How does a small protein hold a surface that sets a cluster of negative charges right beside oily and aromatic side chains? That is the problem posed by the target here, a DUF7684 family protein from Brevundimonas. The binder is a nanobody, a single antibody domain whose three variable loops (CDR1, CDR2 and CDR3) do much of the contacting.

Target sequence: MKVSYLHLPAGGEVPAVGPNEPFKAIVVAEQAVDQDWRAAVSRWLVSTGCLYMMAWGVECASWDDSVDWACLHARDFADLADYENLVMTTWHEQEALAEAFWFAGHCAHHPAVALNTTLIVHISSDERREELLRLYDEAQRD

Starting binder sequence: QVQLVESGGGLVQAEGSLRLSCLVSGDTSGYQALGWYRQAPGKQREFVARITNGGKITYADSVRGRFTISKDNSKKTLYLQMGSLQPEDTAVYYCRLKFSIAYWGQGTQVTVSS

Predicted complex (target, then binder):
């Protein structure tokens, strides 16, 4: 199981490339963002192979909606019977980040694809790579 | 297998009211939320209202105060009471049941004339 971290300040440049394999994403949102920018990040996640997105933090249900919409838009013009490309999403409100991290490691299974890579997408003004990676690792031991 | 069927749409004059229904069938154990979304011609589908399994209700700003979401567990039905309707509310309205994946209904057309 591989875990990586992406710092993405609100309104920042959306990456061109992602992991080179199907992946889980944990959106750790510490800033409110513009709806169109959230949609752009969501389309990036879906187009680069995200098959399970978990949102925690500021407006986390809106992140869930945005990724679901990006998935539907990509699929509504194609056959919906393809479970291997179904993007799963959850949002995690009124719980600690460690609980969402635990969920990502123990519960976030895709019915058709083994997901061995996890990307933490940190929506924040300040980069906290080592802190979040440590918190993720610690959450798995509970 | 989960199935959602919307009904109650129609043509209504501005300032009028409609009540949408969504009948939910199948195994719903473990769902996170039920909700309403809408899509106007040429626009992206947008969130309208949601009620979580725990009962938390959220509305889009554009409908807060005018629309009311509710559910009746005994009838397995989700409702959207829409009041003070405006032409901008014209859309196909979709019911959504959310687990880690989303199940959608076929939609029901709401048309608000001026």
């Amino acid at each position: 199981m591989k875990v990586s971290y992406l710092h993405l300040p609100a309104g920042g440049e959306v990456p061109a490339v992602g992991p080179n394999e199907p992946f889980k994403a944990i959106v750790v949102a510490e800033q409110a963002v513009d709806q169109d920018w959230r949609a752009a990040v969501s389309r990036w996640l879906v187009s680069t192979g995200c098959l399970y997105m978990m949102a925690w933090g500021v407006e986390c249900a809106s992140w869930d909606d945005s990724v679901d919409w990006a998935c539907l838009h990509a699929r509504d013009f194609a056959d919906l019977a393809d479970y291997e490309n179904l993007v799963m999403t959850t949002w995690h409100e009124q719980e600690a980040l460690a609980e969402a991290f635990w969920f990502a490691g123990h519960c976030a299974h895709h019915p058709a694809v083994a997901l061995n890579t996890t990307l933490i997408v940190h929506i924040s003004s300040d980069e906290r790579r080592e802190e979040l990676l440590r918190l993720y690792d610690e959450a798995q031991r509970d | 297998q989960v199935q959602l069927v919307e009904s109650g749409g129609g043509l209504v004059q501005a300032e009028g009211s409609l009540r949408l229904s969504c009948l939910v069938s199948g195994d719903t154990s473990g769902y996170q939320a039920l909700g309403w979304y809408r899509q106007a011609p040429g626009k992206q589908r947008e969130f309208v209202a949601r009620i979580t399994n725990g009962g938390k209700i959220t509305y889009a700003d554009s409908v807060r105060g005018r629309f009311t979401i509710s559910k009746d567990n005994s009838k397995k039905t989700l409702y959207l009471q829409m009041g003070s309707l405006q032409p901008e509310d014209t859309a196909v309205y979709y019911c959504r049941l959310k687990f880690s994946i989303a199940y959608w209904g076929q939609g029901t057309q709401v048309t608000v004339s001026s």

Residues are numbered sequentially along each chain. Every structure and every binding effect described below is computed from structural models; none has been measured.

The target's acids are D64, D65 and D68 on a helix, with E93 on a nearby loop. Its less polar surface includes W69 and L72 on the helix, L86 on a loop, and M88 and W91 on a strand, where T89 also offers polar groups. The starting binder meets the acids with R50 and K56 from CDR2 and with R96 and K98 from CDR3. I101 in CDR3 covers L86 and M88, while Q32 and A33 in CDR1 lie against W91. Each round below changes one or two binder residues in the best design so far, called the reference.

**K to R at position 56**

What happens when one positive side chain replaces another at the CDR2 position facing the target's E93? The substitution K to R at position 56 is predicted to leave binding about unchanged, so the reference keeps K56. In the reference, K56 forms a salt bridge with E93, and R56 forms the same one. The likely reason is that both side chains carry the positive charge this acid calls for.

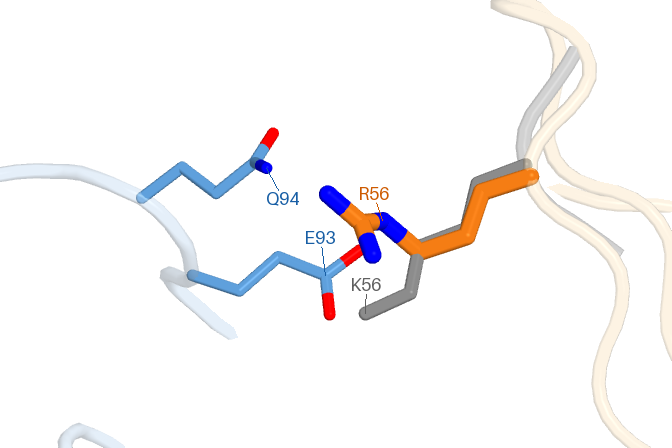
Close-up of K to R at binder position 56, with the old side chain in gray, the new one in orange, and target residues E93 and Q94 in blue. These views use one predicted model apiece and draw its polar contacts as dashes; the text follows the consensus of the predictions, so the two can differ.

**S to R at position 100**

Can a long, charged side chain take the place of a small polar one in CDR3, next to the target's M88 and T89? The substitution S to R at position 100 is predicted to improve binding, and R100 joins the reference. S100 touches M88 and shares a backbone-to-backbone hydrogen bond with T89. R100 keeps both, and its side chain adds hydrogen bonds to Y52 and to the backbone of C107, as well as contact with Y52. Elsewhere, binder K98 gains a salt bridge with D68. The extra length and polarity of arginine probably let it reach partners that serine cannot.

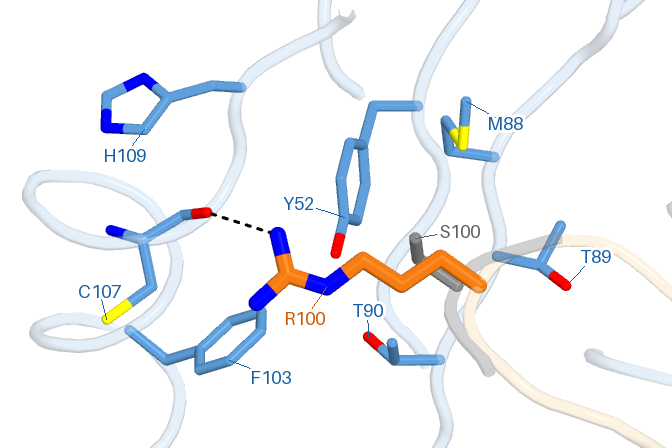
Close-up of S to R at binder position 100, with target residues Y52, M88, T89, T90, F103, C107 and H109.

**A to M at position 33, with I to M at position 101**

What if two positions facing nonpolar parts of the target both receive the long, flexible side chain of methionine? Together, A to M at position 33 and I to M at position 101 are predicted to impair binding severely, and the reference stands. There, A33 in CDR1 lies against W91, and I101 in CDR3 lies against M88. With both methionines in place, the model no longer settles on a reliable way for the binder to dock, so there are no new contacts to compare. The round cannot say which substitution does the harm.

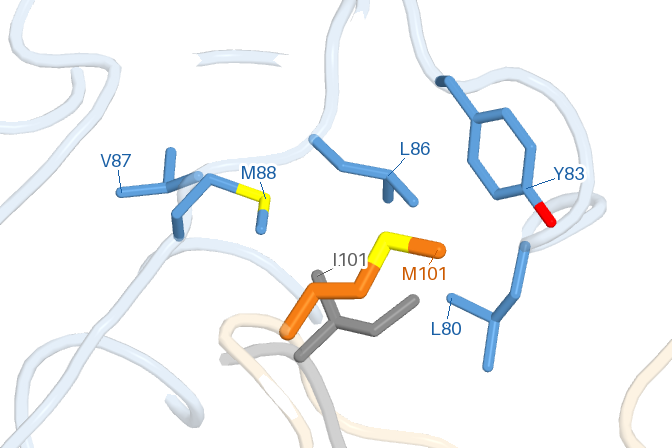
Close-up of I to M at binder position 101, with target residues L80, Y83, L86, V87 and M88.

**R to K at position 50, with I to V at position 101**

Do two conservative swaps, one keeping a positive charge and one keeping an oily side chain, preserve the interface? R to K at position 50 and I to V at position 101 are together predicted to impair binding severely, and neither is carried forward. In the reference, R50 in CDR2 forms a salt bridge with D65 and lies against W91, while I101 covers M88. The pair leaves no dependable docked arrangement. Lysine is slimmer than arginine and valine is smaller than isoleucine, but the blame cannot be divided between them.

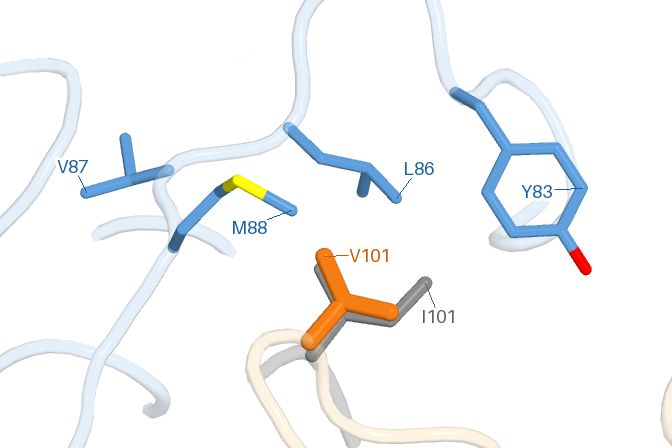
Close-up of I to V at binder position 101, with target residues Y83, L86, V87 and M88.

**I to F at position 101**

Does an aromatic ring suit the CDR3 position that covers the target's M88? On this reference, I to F at position 101 is predicted to impair binding, so I101 stays. F101 still rests against M88, just as I101 does, so the local contact survives. The recorded loss is elsewhere: binder K98 no longer forms its salt bridge with D68. That missing charge pair may account for some of the decline, though the contacts do not show why the ring would cause it.

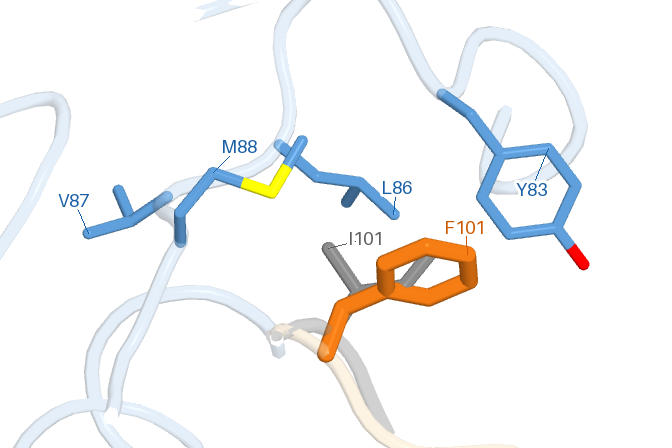
Close-up of I to F at binder position 101, with target residues Y83, L86, V87 and M88.

**Y to F at position 103**

How much does the hydroxyl group of a CDR3 tyrosine matter here? The substitution Y to F at position 103 is predicted to make little difference to binding, and the reference keeps Y103. Neither side chain holds a steady contact with the target. The two differ only by that hydroxyl, so the result fits a position where the group has no partner on the target to lose.

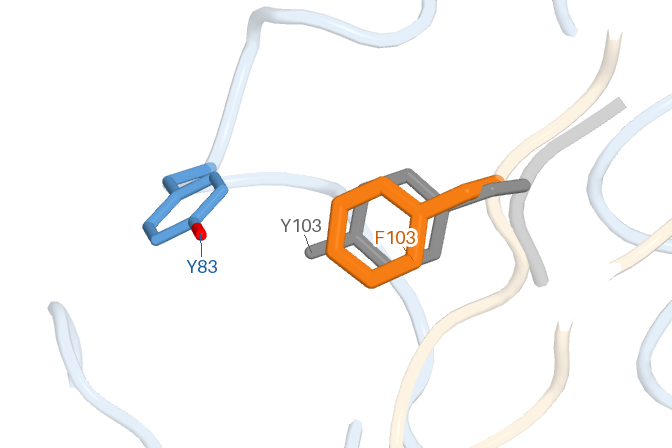
Close-up of Y to F at binder position 103, with target residue Y83.

**R to Y at position 50**

Can an aromatic, uncharged side chain do the work of the CDR2 arginine that sits between an acid and a tryptophan? The substitution R to Y at position 50 is predicted to impair binding severely, and R50 remains in the reference. R50 pairs with D65 and also lies against W91. With Y50, the model finds no trustworthy docked position. Tyrosine could in principle suit W91, but it has no positive charge to offer D65, which is a likely reason for the collapse.

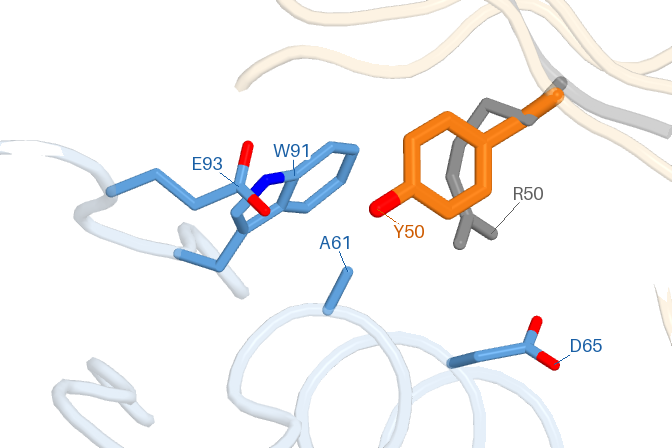
Close-up of R to Y at binder position 50, with target residues A61, D65, W91 and E93.

**R to K at position 96**

Among three aspartates, does it matter which positive side chain CDR3 presents? The substitution R to K at position 96 is predicted to improve binding, and K96 enters the reference alongside R100. R96 forms salt bridges with D64, D65 and D68. K96 keeps those with D65 and D68, lies against D68, and gives up the one with D64. The positive charge is preserved, but a shorter list of salt bridges does not explain a gain, so the cause remains open.

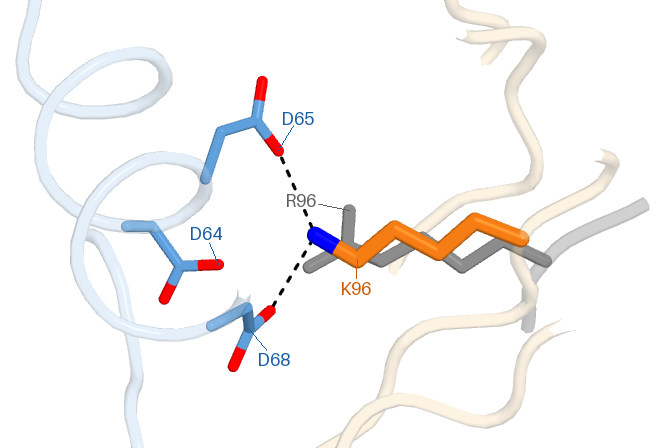
Close-up of R to K at binder position 96, with target residues D64, D65 and D68.

**K to Y at position 98**

What does the interface make of a tyrosine where a CDR3 lysine now meets both acids and strand? The substitution K to Y at position 98 is predicted to impair binding severely, so K98 stays. In the reference, K98 forms salt bridges with D64 and D68, hydrogen bonds to T89 and to its backbone, and touches W91. None of this can be traced with Y98, because no reliable docked model emerges. The loss of positive charge beside two aspartates is the simplest explanation.

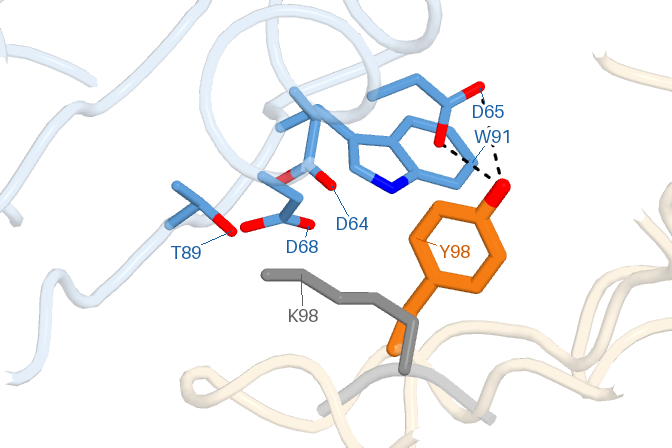
Close-up of K to Y at binder position 98, with target residues D64, D65, D68, T89 and W91.

**R to W at position 50**

If the CDR2 residue at position 50 touches a tryptophan, would a tryptophan there serve as well? The substitution R to W at position 50 is predicted to impair binding severely, and the reference is unchanged. R50's salt bridge with D65 and its contact with W91 give way to a model with no settled interface. As with tyrosine at this position, the aromatic side chain brings no charge to meet D65, which probably matters more than any affinity for W91.

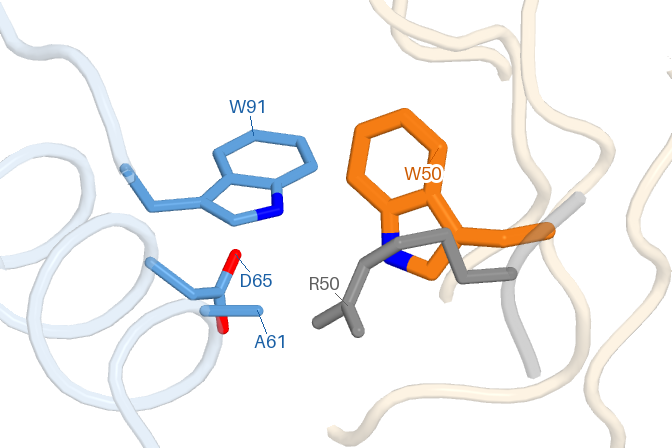
Close-up of R to W at binder position 50, with target residues A61, D65 and W91.

**Q to R at position 32, with I to F at position 101**

How does phenylalanine at position 101 behave when K96 is present and CDR1 changes too? Q to R at position 32 and I to F at position 101 are together predicted to improve binding greatly, and both join the reference. Q32 touches W91 and its side chain hydrogen bonds to that residue's backbone; R32 gives this up for a faint contact with T90. F101 covers L86 as well as M88, where I101 reached only M88. K98 also loses its hydrogen bond to the backbone of T89. The wider oily contact may help, but phenylalanine alone did poorly on an earlier reference, so the credit belongs to the combination and its setting.

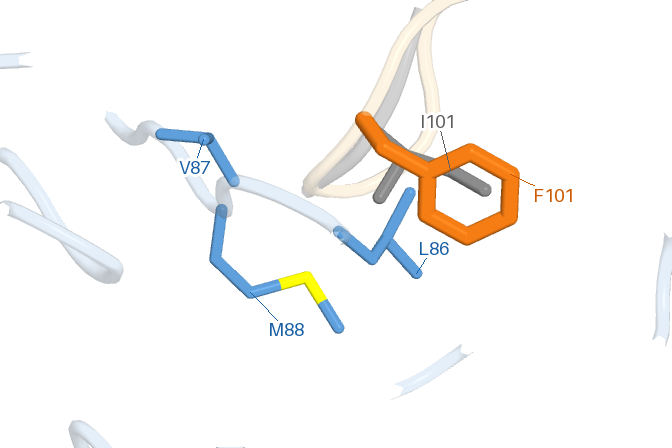
Close-up of I to F at binder position 101, with target residues L86, V87 and M88.

**A to K at position 102**

Would one more positive charge in CDR3 help, placed where a small alanine rests against D68? The substitution A to K at position 102 is predicted to impair binding severely, and A102 stays. Its modest contact with D68 is replaced by a model without a dependable docked position. Opposite charges alone would favor lysine here, so size is the likelier problem: the long side chain may not fit where alanine does.

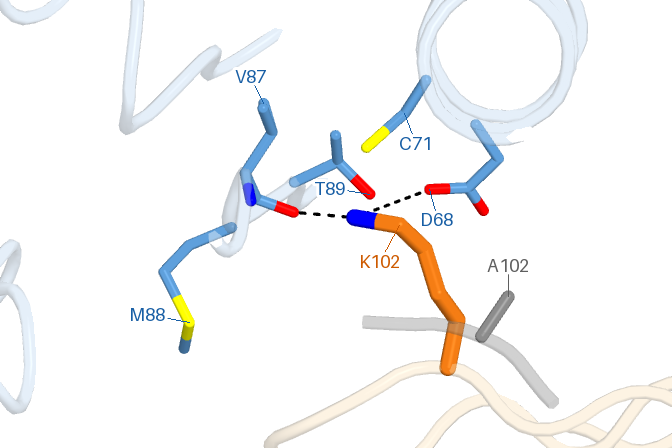
Close-up of A to K at binder position 102, with target residues D68, C71, V87, M88 and T89.

**F to W at position 101**

Does a still larger aromatic side chain change anything at position 101? The substitution F to W at position 101 is predicted to leave binding much as it was, and the reference keeps F101. F101 covers L86 and M88; W101 covers both and also reaches L80. Both side chains are large, aromatic and mostly nonpolar, which suits this oily patch, but the additional contact brings no predicted benefit.

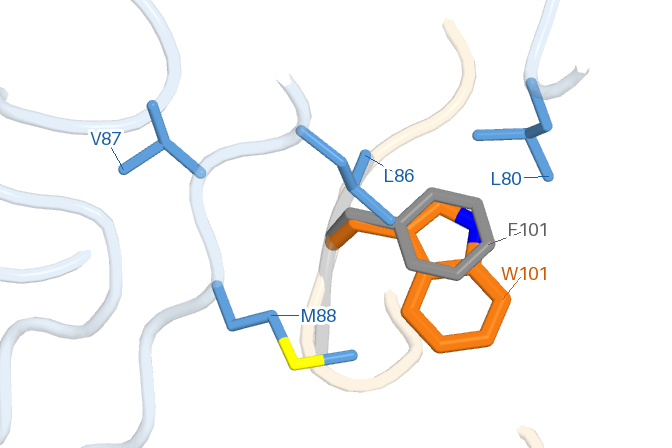
Close-up of F to W at binder position 101, with target residues L80, L86, V87 and M88.

**R to L at position 32, with F to Y at position 99**

What follows when CDR1 trades a charged side chain for an oily one while CDR3 gains a hydroxyl group? R to L at position 32 and F to Y at position 99 are together predicted to impair binding, so the reference keeps R32 and F99. R32 has only a faint contact with T90, and L32 has no steady one. Residue 99 grazes T89 before and after. Such small changes do not explain the decline, and the two substitutions cannot be separated.

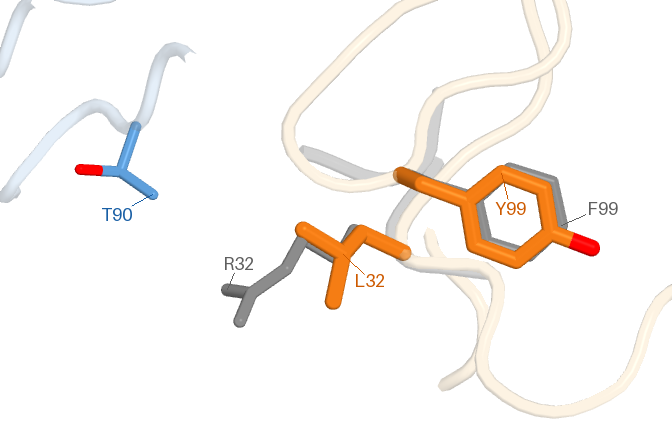
Close-up of R to L at binder position 32 and F to Y at binder position 99, with target residue T90.

**K to Y at position 98, on the newer reference**

Does the same tyrosine fare differently now that R32 and F101 are in place? Here too, K to Y at position 98 is predicted to impair binding severely, and K98 is retained. On this reference, K98 forms salt bridges with D64 and D68, hydrogen bonds to T89 and touches W91. Y98 again yields no reliable docked model. The same inference holds in both settings: an uncharged side chain cannot replace lysine's pairing with the aspartates.

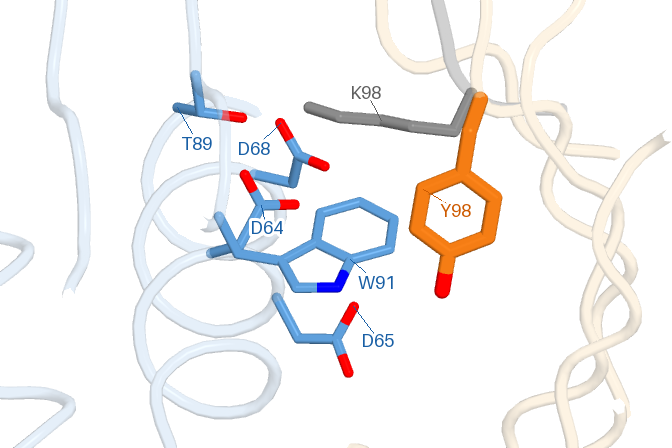
Close-up of K to Y at binder position 98, with the variant laid onto the earlier design's pose and target residues D64, D65, D68, T89 and W91.

**K to A at position 96, with K to R at position 98**

Can one CDR3 position give up its charge if its neighbor swaps lysine for arginine? K to A at position 96 and K to R at position 98 are together predicted to impair binding severely, and the reference keeps both lysines. K96 pairs with D65 and D68; K98 pairs with D64 and D68 and hydrogen bonds to T89. The double variant has no dependable docked model. Alanine removes a charge facing the acids, a plausible cause, but arginine at 98 is not tested alone and may contribute.

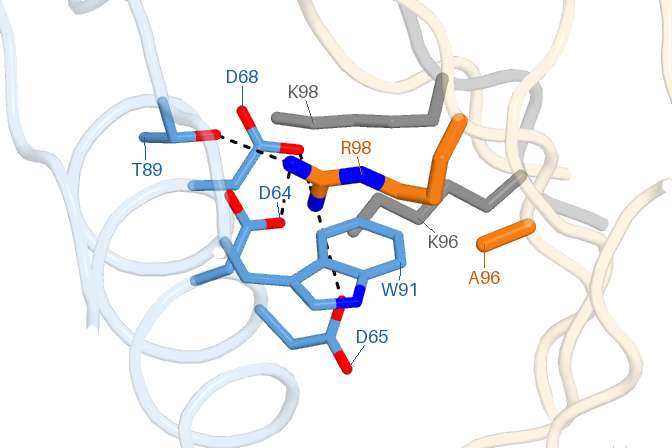
Close-up of K to R at binder position 98 and K to A at binder position 96, with target residues D64, D65, D68, T89 and W91.

**What this target wants from a binder**

The best design overall is the reference carrying R32, K96, R100 and F101, and it is predicted to bind far better than the starting design.

Final binder sequence: QVQLVESGGGLVQAEGSLRLSCLVSGDTSGYRALGWYRQAPGKQREFVARITNGGKITYADSVRGRFTISKDNSKKTLYLQMGSLQPEDTAVYYCKLKFRFAYWGQGTQVTVSS

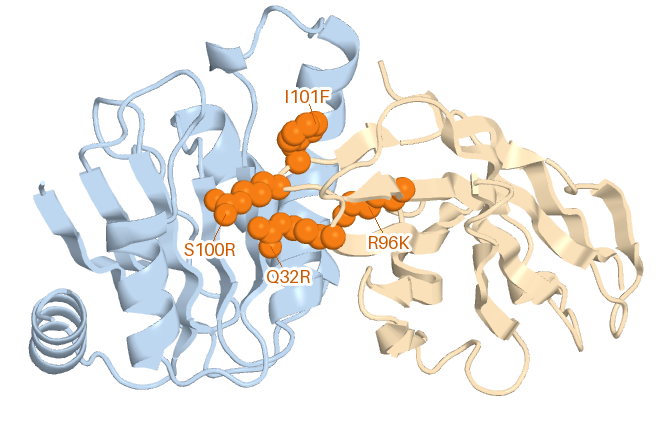
The whole final complex, with the target in pale blue, the binder in pale orange, and the side chains that differ from the start shown as orange spheres.

The predictions favor positive charge, carefully placed, against the target's acids. Position 50 appears to need arginine, for D65 and W91: tyrosine and tryptophan both fail, and lysine fails in a pair that leaves its own effect uncertain. Position 98 favors lysine, for D64, D68 and T89; tyrosine fails twice, while arginine is tried only alongside another change. Position 96 does better with lysine than with arginine, and losing its charge is suspect but not isolated. At position 56, lysine and arginine serve E93 equally well.

Position 100 rewards a long, polar arginine that reaches Y52 and the backbone of C107. Position 101 wants an oily side chain over L86 and M88. Phenylalanine and tryptophan are about equal in the final setting, yet phenylalanine was worse than isoleucine in an earlier one, so the surroundings count. The benefit of R32 remains unproven on its own. Framework residues Y37, R45 and W104 also support the modelled interface, through D65, W69 and L72, though none was varied.

What to avoid, on these predictions, is putting uncharged aromatics at positions 50 or 98, or a bulky lysine at position 102, where small alanine fits. More charge is not automatically better: it has to sit where the surface has both an acid and room for it.